The surface this nanobody covers is a mostly helical patch on a DUF3791 domain-containing protein from Bacteroidales. Acidic side chains lie among tyrosines there, beside a greasy stretch leading into a short loop.

The target: MNFEQLCFTTFCVGSLADALKMSAGKVYGMLRSSGILTEYLLPGYEVLHTFSKEYIVDDLISYMKEKGVLE

The starting nanobody (VHH): QVQLQESGGGLVQPGGSLRLSCAASGFTPNFRAMSWVRQAPGEGREWVSTIRITGGTMYYADSVKGRFTIARDNVKNTLYLLMDSLKSDDTAVYYCARGVWTRDALFYWGQGTQVTVSS

Folding the sequences together gives this model.
């Protein structure tokens, strides 16, 4: 993970934590255990980081539900 | 797998309008969204707009809000970008993309269509 990917991951985790009213640590754990972090966020960084906060948060919440880590 | 082909680009004067189309052929399982992304010469790709498959919610980059409209035709399997009030800053190659949630493919991309806005 390079510096830009780390910054993007931190941004996504913080934005999700705020939206879901969860701790950042729990959100990070959910993204990692579901594979969303390693198979989606990091490989897709070049495009995903240009998306709006509104969209990327909505997309990640939908994906977390698809993976079963969120109700 | 899926092949995406953009069309409708061209040379237009500032203030002008264009309609971009993206035709899809082949099969794209489990895609959730269709997007337009643009790339100006010497720059990285910049997201423009997205429409979700479920619910049809539309999202726009701040730089294009109020000027561009994303639309889709499910029968023709075609994505559109209606561009009005074009500015020189809109000059770019425009790509359509489909987003998927699979480890094998994150996005399927087209070849792009050139839009040039100049007097």
């Amino acid at each position: 993970m390079n510096f830009e990917q780390l910054c993007f991951t931190t941004f996504c985790v913080g934005s999700l934590a705020d939206a879901l009213k969860m701790s950042a640590g729990k959100v990070y754990g959910m993204l990692r255990s579901s594979g969303i972090l390693t198979e989606y966020l990091l490989p897709g960084y070049e495009v995903l980081h240009t998306f709006s906060k509104e969209y990327i948060v909505d997309d990640l919440i939908s994906y977390m539900k698809e993976k079963g880590v969120l109700e | 797998q899926v092949q995406l082909q953009e069309s409708g680009g061209g040379l237009v004067q500032p203030g002008g309008s264009l309609r971009l189309s993206c035709a899809a052929s082949g099969f794209t399982p489990n895609f959730r969204a269709m997007s337009w992304v643009r790339q100006a010469p010497g720059e990285g790709r910049e997201w423009v707009s997205t429409i979700r498959i479920t619910g049809g919610t539309m999202y726009y980059a701040d730089s294009v809000k109020g000027r561009f409209t994303i639309a889709r035709d499910n029968v023709k399997n075609t994505l559109y970008l209606l561009m009005d009030s074009l500015k020189s800053d809109d000059t770019a190659v425009y790509y359509c993309a489909r987003g998927v949630w699979t480890r094998d493919a994150l996005f399927y991309w087209g070849q792009g269509t050139q839009v040039t806005v100049s007097s």

Numbering runs sequentially along each chain, with no antibody scheme applied. All structures and binding outcomes here are computational estimates, and none has been measured. Each candidate makes replacements in the binder and is compared with the current lead, the best design so far.

The first candidate is p.Arg32Ser, in CDR1. The binder's Arg32 lies against target Tyr40 and Asp59, hydrogen bonding to the tyrosine and forming a salt bridge with the aspartate. The replacement makes for a far worse predicted binder. No reliable pose emerges, but serine probably lacks the reach and charge for those bonds.

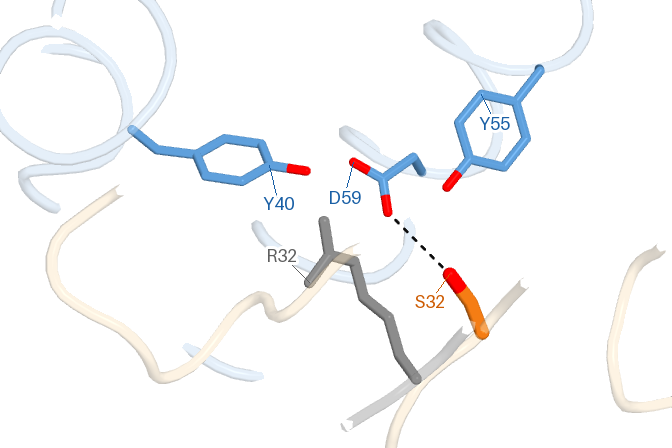
The p.Arg32Ser site, with the old side chain gray, the new one orange, and target Tyr40, Tyr55 and Asp59 blue. Here and below, any dashes link polar atoms that lie close in one sampled model; the text goes by what most predictions agree on, which may be fewer bonds.

In CDR2, p.Arg52Ser replaces an arginine that pairs with target Asp58 and hydrogen bonds to Ser62. With it, the nanobody is expected to bind far less avidly. The complex cannot be modelled with confidence, so losing those polar links is only a likely explanation.

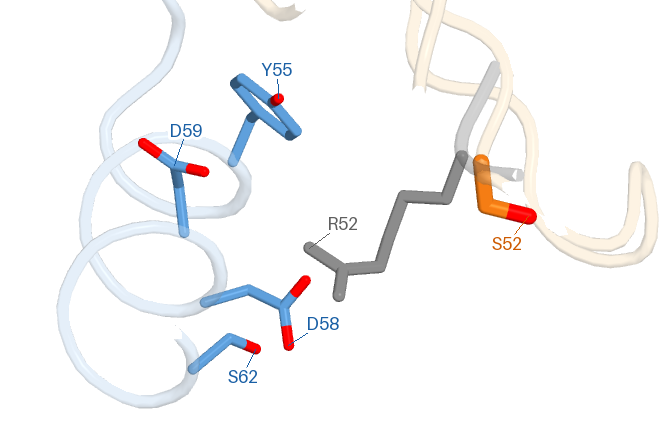
The p.Arg52Ser variant laid onto the earlier pose, beside target Tyr55, Asp58, Asp59 and Ser62.

Next, p.Arg52Tyr swaps that same partner of target Asp58 and Ser62 for an aromatic ring. The computed call on binding is unfavorable. The pose is again uncertain, though bulk and a hydroxyl seem an incomplete substitute for a positive charge near an acid.

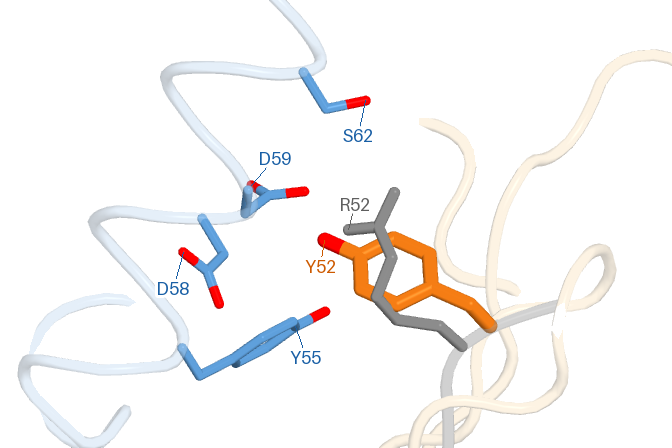
The p.Arg52Tyr replacement with target Tyr55, Asp58, Asp59 and Ser62.

Back in CDR1, p.Arg32Tyr puts a ring where arginine engages target Tyr40 and Asp59. Against the current lead, it loses heavily on predicted affinity. There is no dependable pose to inspect, but a neutral tyrosine cannot supply the salt bridge.

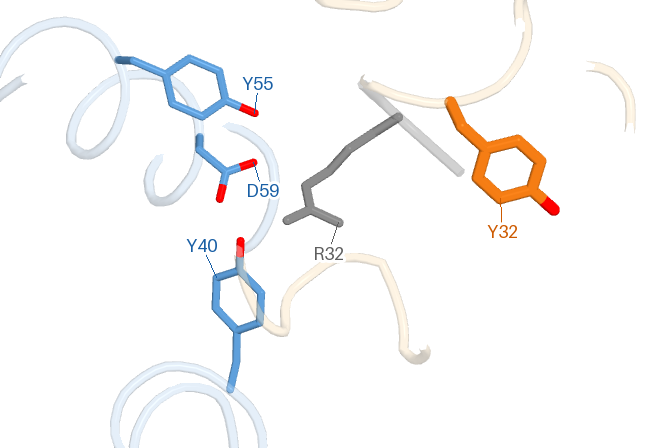
The p.Arg32Tyr variant overlaid on the earlier pose, near target Tyr40, Tyr55 and Asp59.

The replacement p.Arg32Lys offers target Tyr40 and Asp59 a different positive side chain. It makes for a worse binder in the prediction, with no settled placement. Charge alone appears insufficient, perhaps because arginine's flat guanidinium group can bond to both partners more easily than lysine's amine.

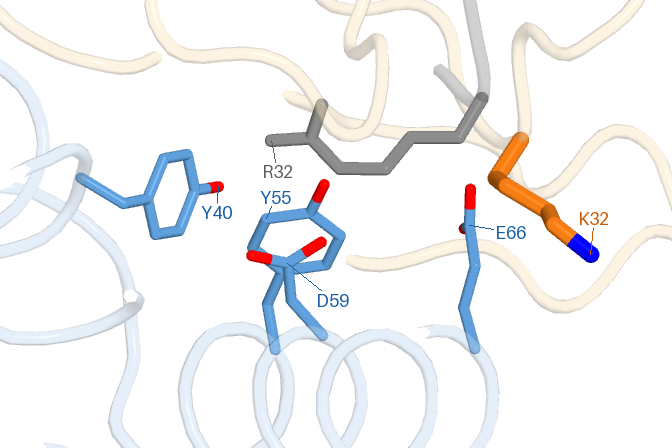
The p.Arg32Lys replacement with target Tyr40, Tyr55, Asp59 and Glu66.

One candidate combines p.Arg32Tyr with p.Ser35Arg, removing the arginine at target Tyr40 and Asp59 and adding one where serine makes no lasting contact. The pair is predicted to bind far less avidly. No trustworthy pose results, and the relocated charge apparently fails to compensate.

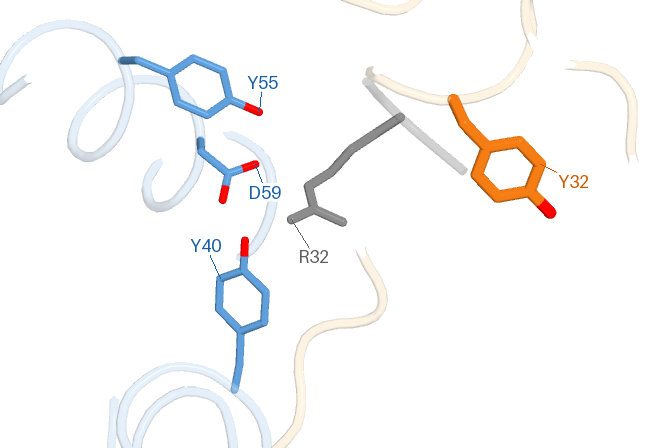
The pair's p.Arg32Tyr replacement, laid onto the earlier pose by target Tyr40, Tyr55 and Asp59.

In CDR3, p.Gly99Leu adds a side chain where glycine has no consistent contact with the target. The computed call on binding is favorable, and this becomes the current lead. Leu99 nestles against target Phe51 and Tyr55, plausibly filling a hydrophobic gap. That seems to outweigh two losses: binder Arg52 gives up its salt bridge to target Asp58, and binder Phe107 leaves target Phe51.

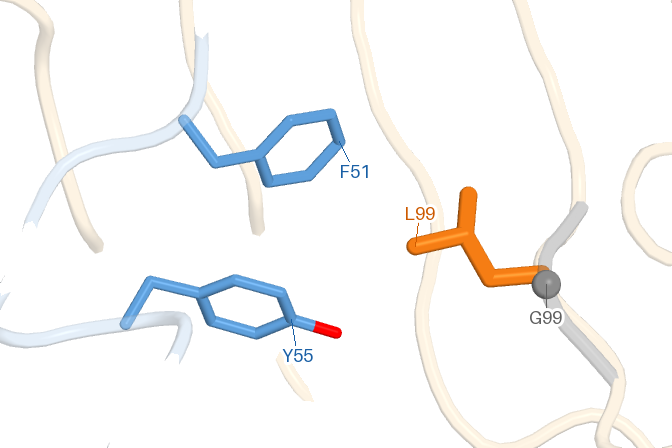
The p.Gly99Leu replacement with target Phe51 and Tyr55.

Further along CDR3, p.Leu106Ile reshapes a residue resting on target Tyr40 and Pro43. The variant wins on predicted affinity and is carried forward along with Leu99. Isoleucine touches the same residues, so the contacts do not explain the gain.

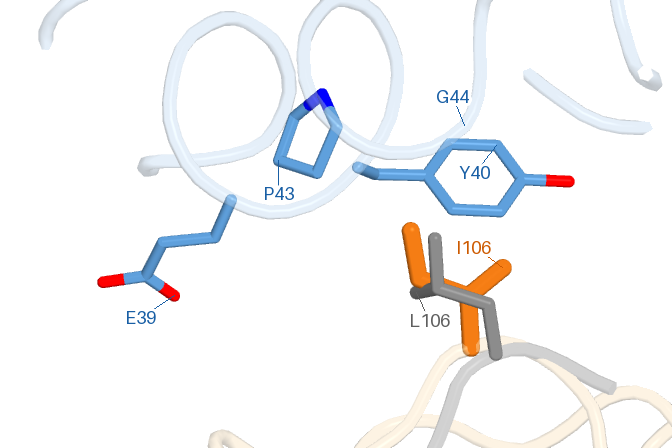
The p.Leu106Ile replacement with target Glu39, Tyr40, Pro43 and Gly44.

The binder's Trp101 now leans on target Tyr63 and Glu66, and p.Trp101Phe gives it a smaller ring. This makes for a worse modelled binder. Phenylalanine keeps only target Tyr63, which binder Arg32 now also touches. Reduced coverage, with no polar group to make up for it, may be the cause.

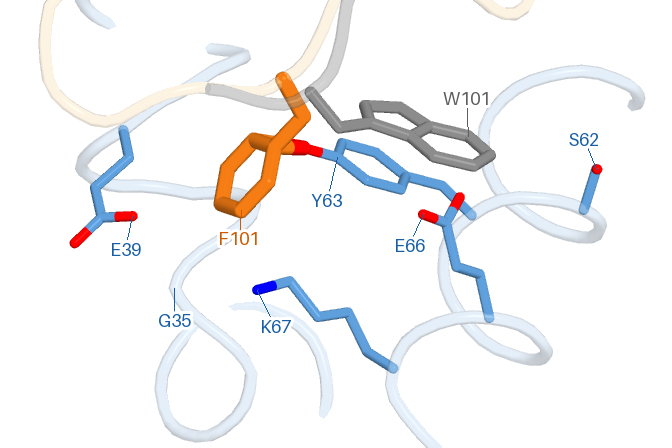
The p.Trp101Phe replacement among target residues including Ser62, Tyr63 and Glu66.

Pairing p.Arg32Tyr with p.Trp101His changes both the arginine at target Tyr40 and Asp59 and the tryptophan at target Tyr63 and Glu66. This nanobody is expected to bind far less avidly. Its Tyr32 hydrogen bonds to target Tyr40 and Asp59, while its His101 bonds to target Asp59, Glu66 and, through a backbone interaction, Tyr63. The missing salt bridge is the likely culprit, since p.Arg32Tyr was already costly alone.

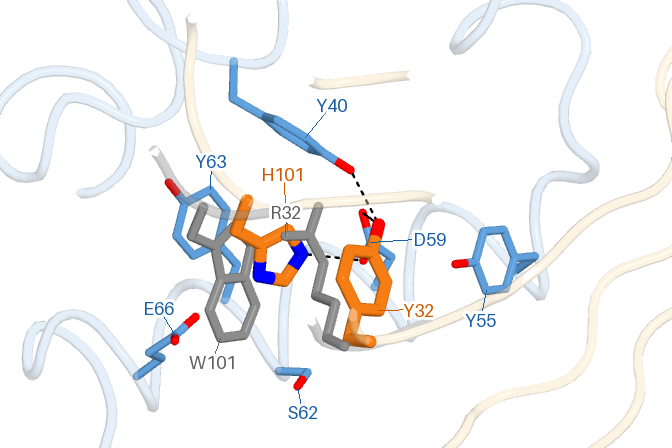
The p.Trp101His and p.Arg32Tyr replacements with target Tyr40, Tyr55, Asp59, Ser62, Tyr63 and Glu66.

With p.Arg103Pro, proline takes the place of a CDR3 arginine that forms a salt bridge with target Glu39. The predicted effect on binding is neutral, and the current lead stays. Proline only grazes Glu39, suggesting that this bridge adds little on balance.

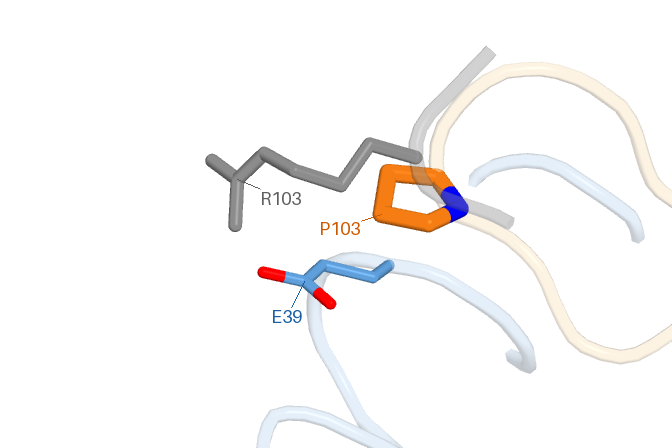
The p.Arg103Pro replacement beside target Glu39.

Another candidate joins p.Thr57Lys to p.Arg103Pro, altering a CDR2 threonine with no stable target contact as well as the arginine paired with target Glu39. It beats the current lead on predicted affinity, and both replacements are kept. Lys57 forms salt bridges with target Glu54 and Asp58, while Pro103 makes no lasting contact. Since the proline alone was neutral, the lysine probably supplies the gain.

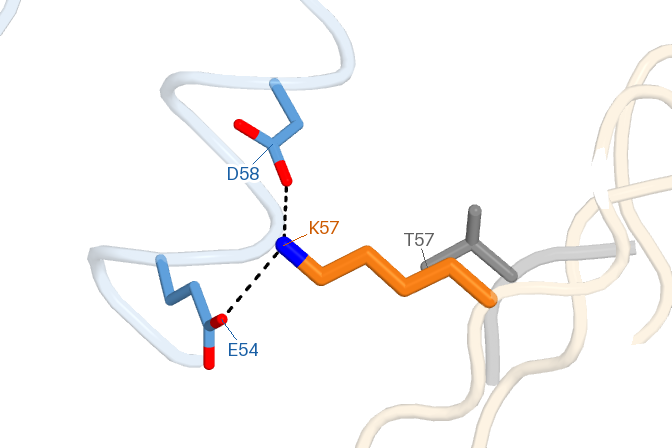
The p.Thr57Lys replacement with target Glu54 and Asp58.

In this lead, binder Trp101 spreads across target Tyr40, Ser62, Tyr63 and Glu66. Applied alone, p.Trp101His makes for an essentially unchanged predicted binder and is not adopted. Histidine touches all of those but Ser62 and hydrogen bonds to target Asp59 and Glu66, which may offset its smaller size.

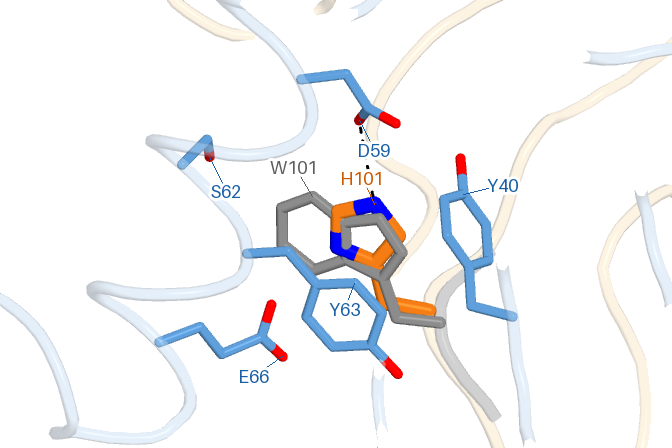
The p.Trp101His replacement with target Tyr40, Asp59, Ser62, Tyr63 and Glu66.

Combining p.Thr54Ser with p.Trp101His changes that same tryptophan plus a CDR2 threonine that does not steadily touch the target. By the prediction, the nanobody may well bind just as before, so neither is kept. Ser54 also finds no regular partner, while His101 meets target Tyr40 and Tyr63 and bonds to Asp59, again looking like a workable substitute.

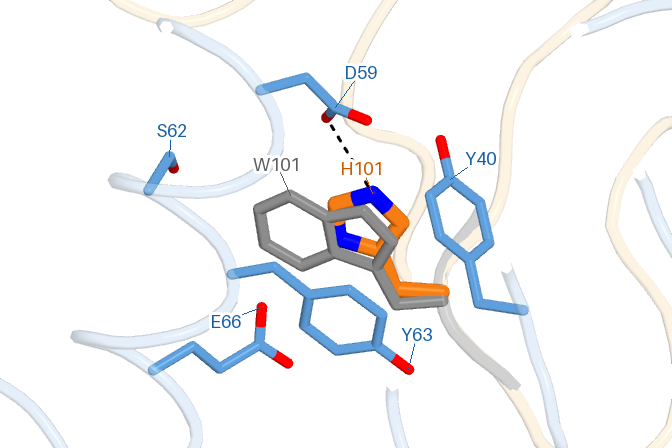
This pair's p.Trp101His replacement with target Tyr40, Asp59, Ser62, Tyr63 and Glu66.

Now p.Arg32Tyr is applied to the current lead, whose arginine still bonds to target Tyr40 and Asp59. The computed call on binding is strongly unfavorable. Tyrosine hydrogen bonds to both residues, which suggests that neutral bonds cannot replace the charged pairing here.

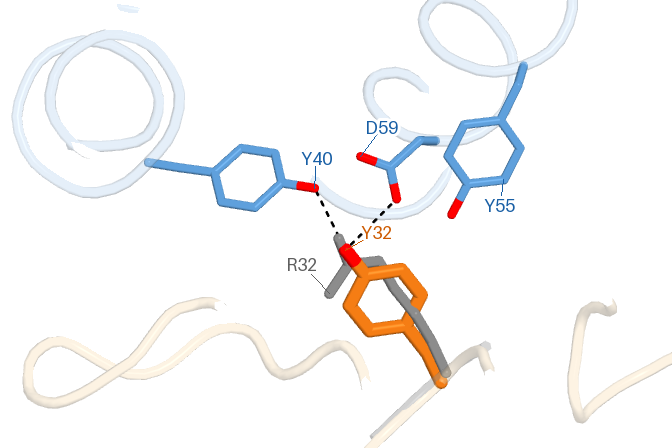
The p.Arg32Tyr replacement with target Tyr40, Tyr55 and Asp59.

The replacement p.Ile106Ser puts a small polar residue where isoleucine covers target Tyr40 and Pro43. Against the current lead, it loses on modelled affinity. Serine retains Tyr40 but not Pro43, probably giving up useful hydrophobic packing.

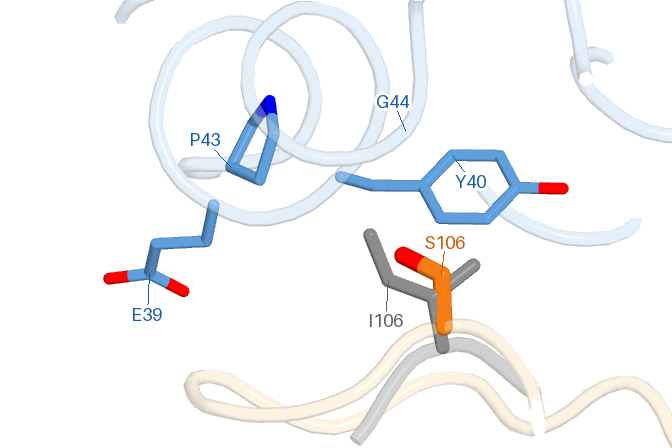
The p.Ile106Ser replacement with target Glu39, Tyr40, Pro43 and Gly44.

In CDR2, p.Tyr59Met exchanges a tyrosine that lies along target Glu54, Tyr55 and Asp58 and hydrogen bonds to that aspartate. It makes for a far worse predicted binder. The pose is too uncertain to read, but flexible methionine has neither the ring nor the hydroxyl, and either could matter.

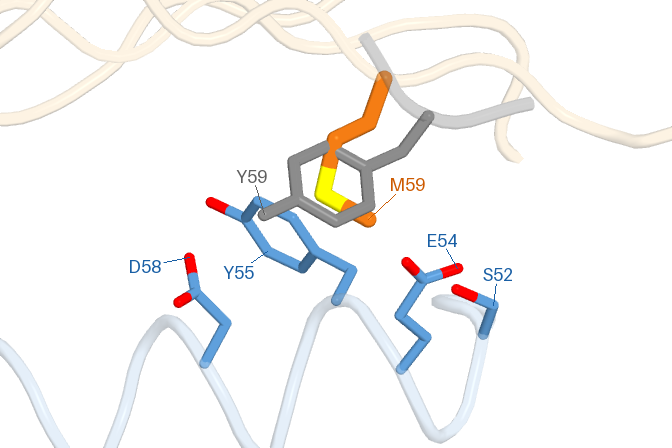
The p.Tyr59Met replacement with target Ser52, Glu54, Tyr55 and Asp58.

With p.Leu99Arg, a charge arrives where leucine sits against target Phe51 and Tyr55. The nanobody is expected to bind less avidly. The new arginine leaves those rings to hydrogen bond with target Tyr40 and form a salt bridge with Asp59. Binder Arg32 already serves those partners in the lead, so the new bonds probably do not repay the lost packing.

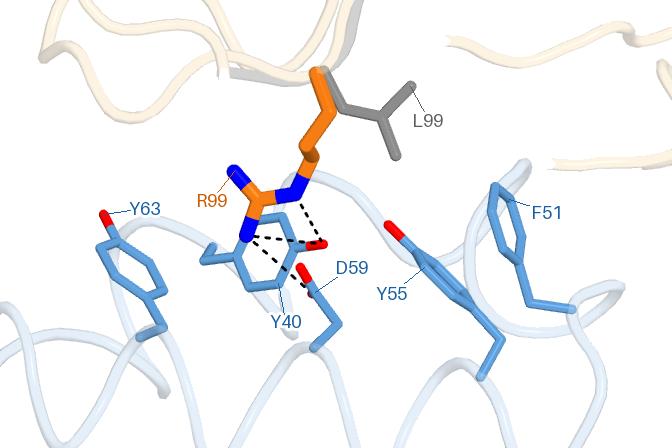
The p.Leu99Arg replacement with target Tyr40, Phe51, Tyr55, Asp59 and Tyr63.

The best design overall carries p.Thr57Lys, p.Gly99Leu, p.Arg103Pro and p.Leu106Ile. It is predicted to bind far better than the starting nanobody, and its interface is modelled with confidence.

Its sequence: QVQLQESGGGLVQPGGSLRLSCAASGFTPNFRAMSWVRQAPGEGREWVSTIRITGGKMYYADSVKGRFTIARDNVKNTLYLLMDSLKSDDTAVYYCARLVWTPDAIFYWGQGTQVTVSS

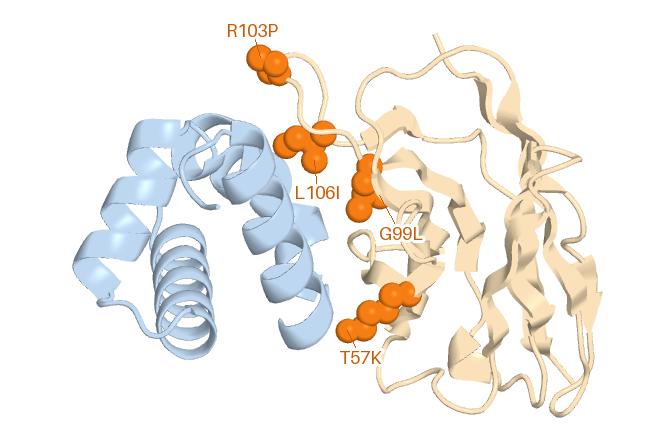
The whole final complex, with the target pale blue, the binder pale orange, and side chains that differ from the start as orange spheres.

For this target, the predictions favor well-placed positive side chains facing the acidic helix. Binder Arg32 engages target Tyr40 and Asp59, and binder Lys57 spans target Glu54 and Asp58. Binder Arg52, preferred over serine and tyrosine in the starting design, ends up bonded to target Ser62.

Around those charges, they favor rings and hydrophobic packing: binder Tyr59 along target Glu54, Tyr55 and Asp58, leucine at 99 against target Phe51 and Tyr55, and isoleucine at 106 over target Tyr40 and Pro43. Binder position 101 takes tryptophan or a hydrogen-bonding histidine. The binder's Trp47, Thr50, Phe107 and Trp109 complete the interface, though no candidate varies them.

The predictions argue against replacing binder Arg32, even with lysine, and against methionine at 59, arginine at 99, phenylalanine at 101 or serine at 106. Binder position 103 can spare its salt bridge, so where a charge sits appears to matter more than how many charges the binder brings.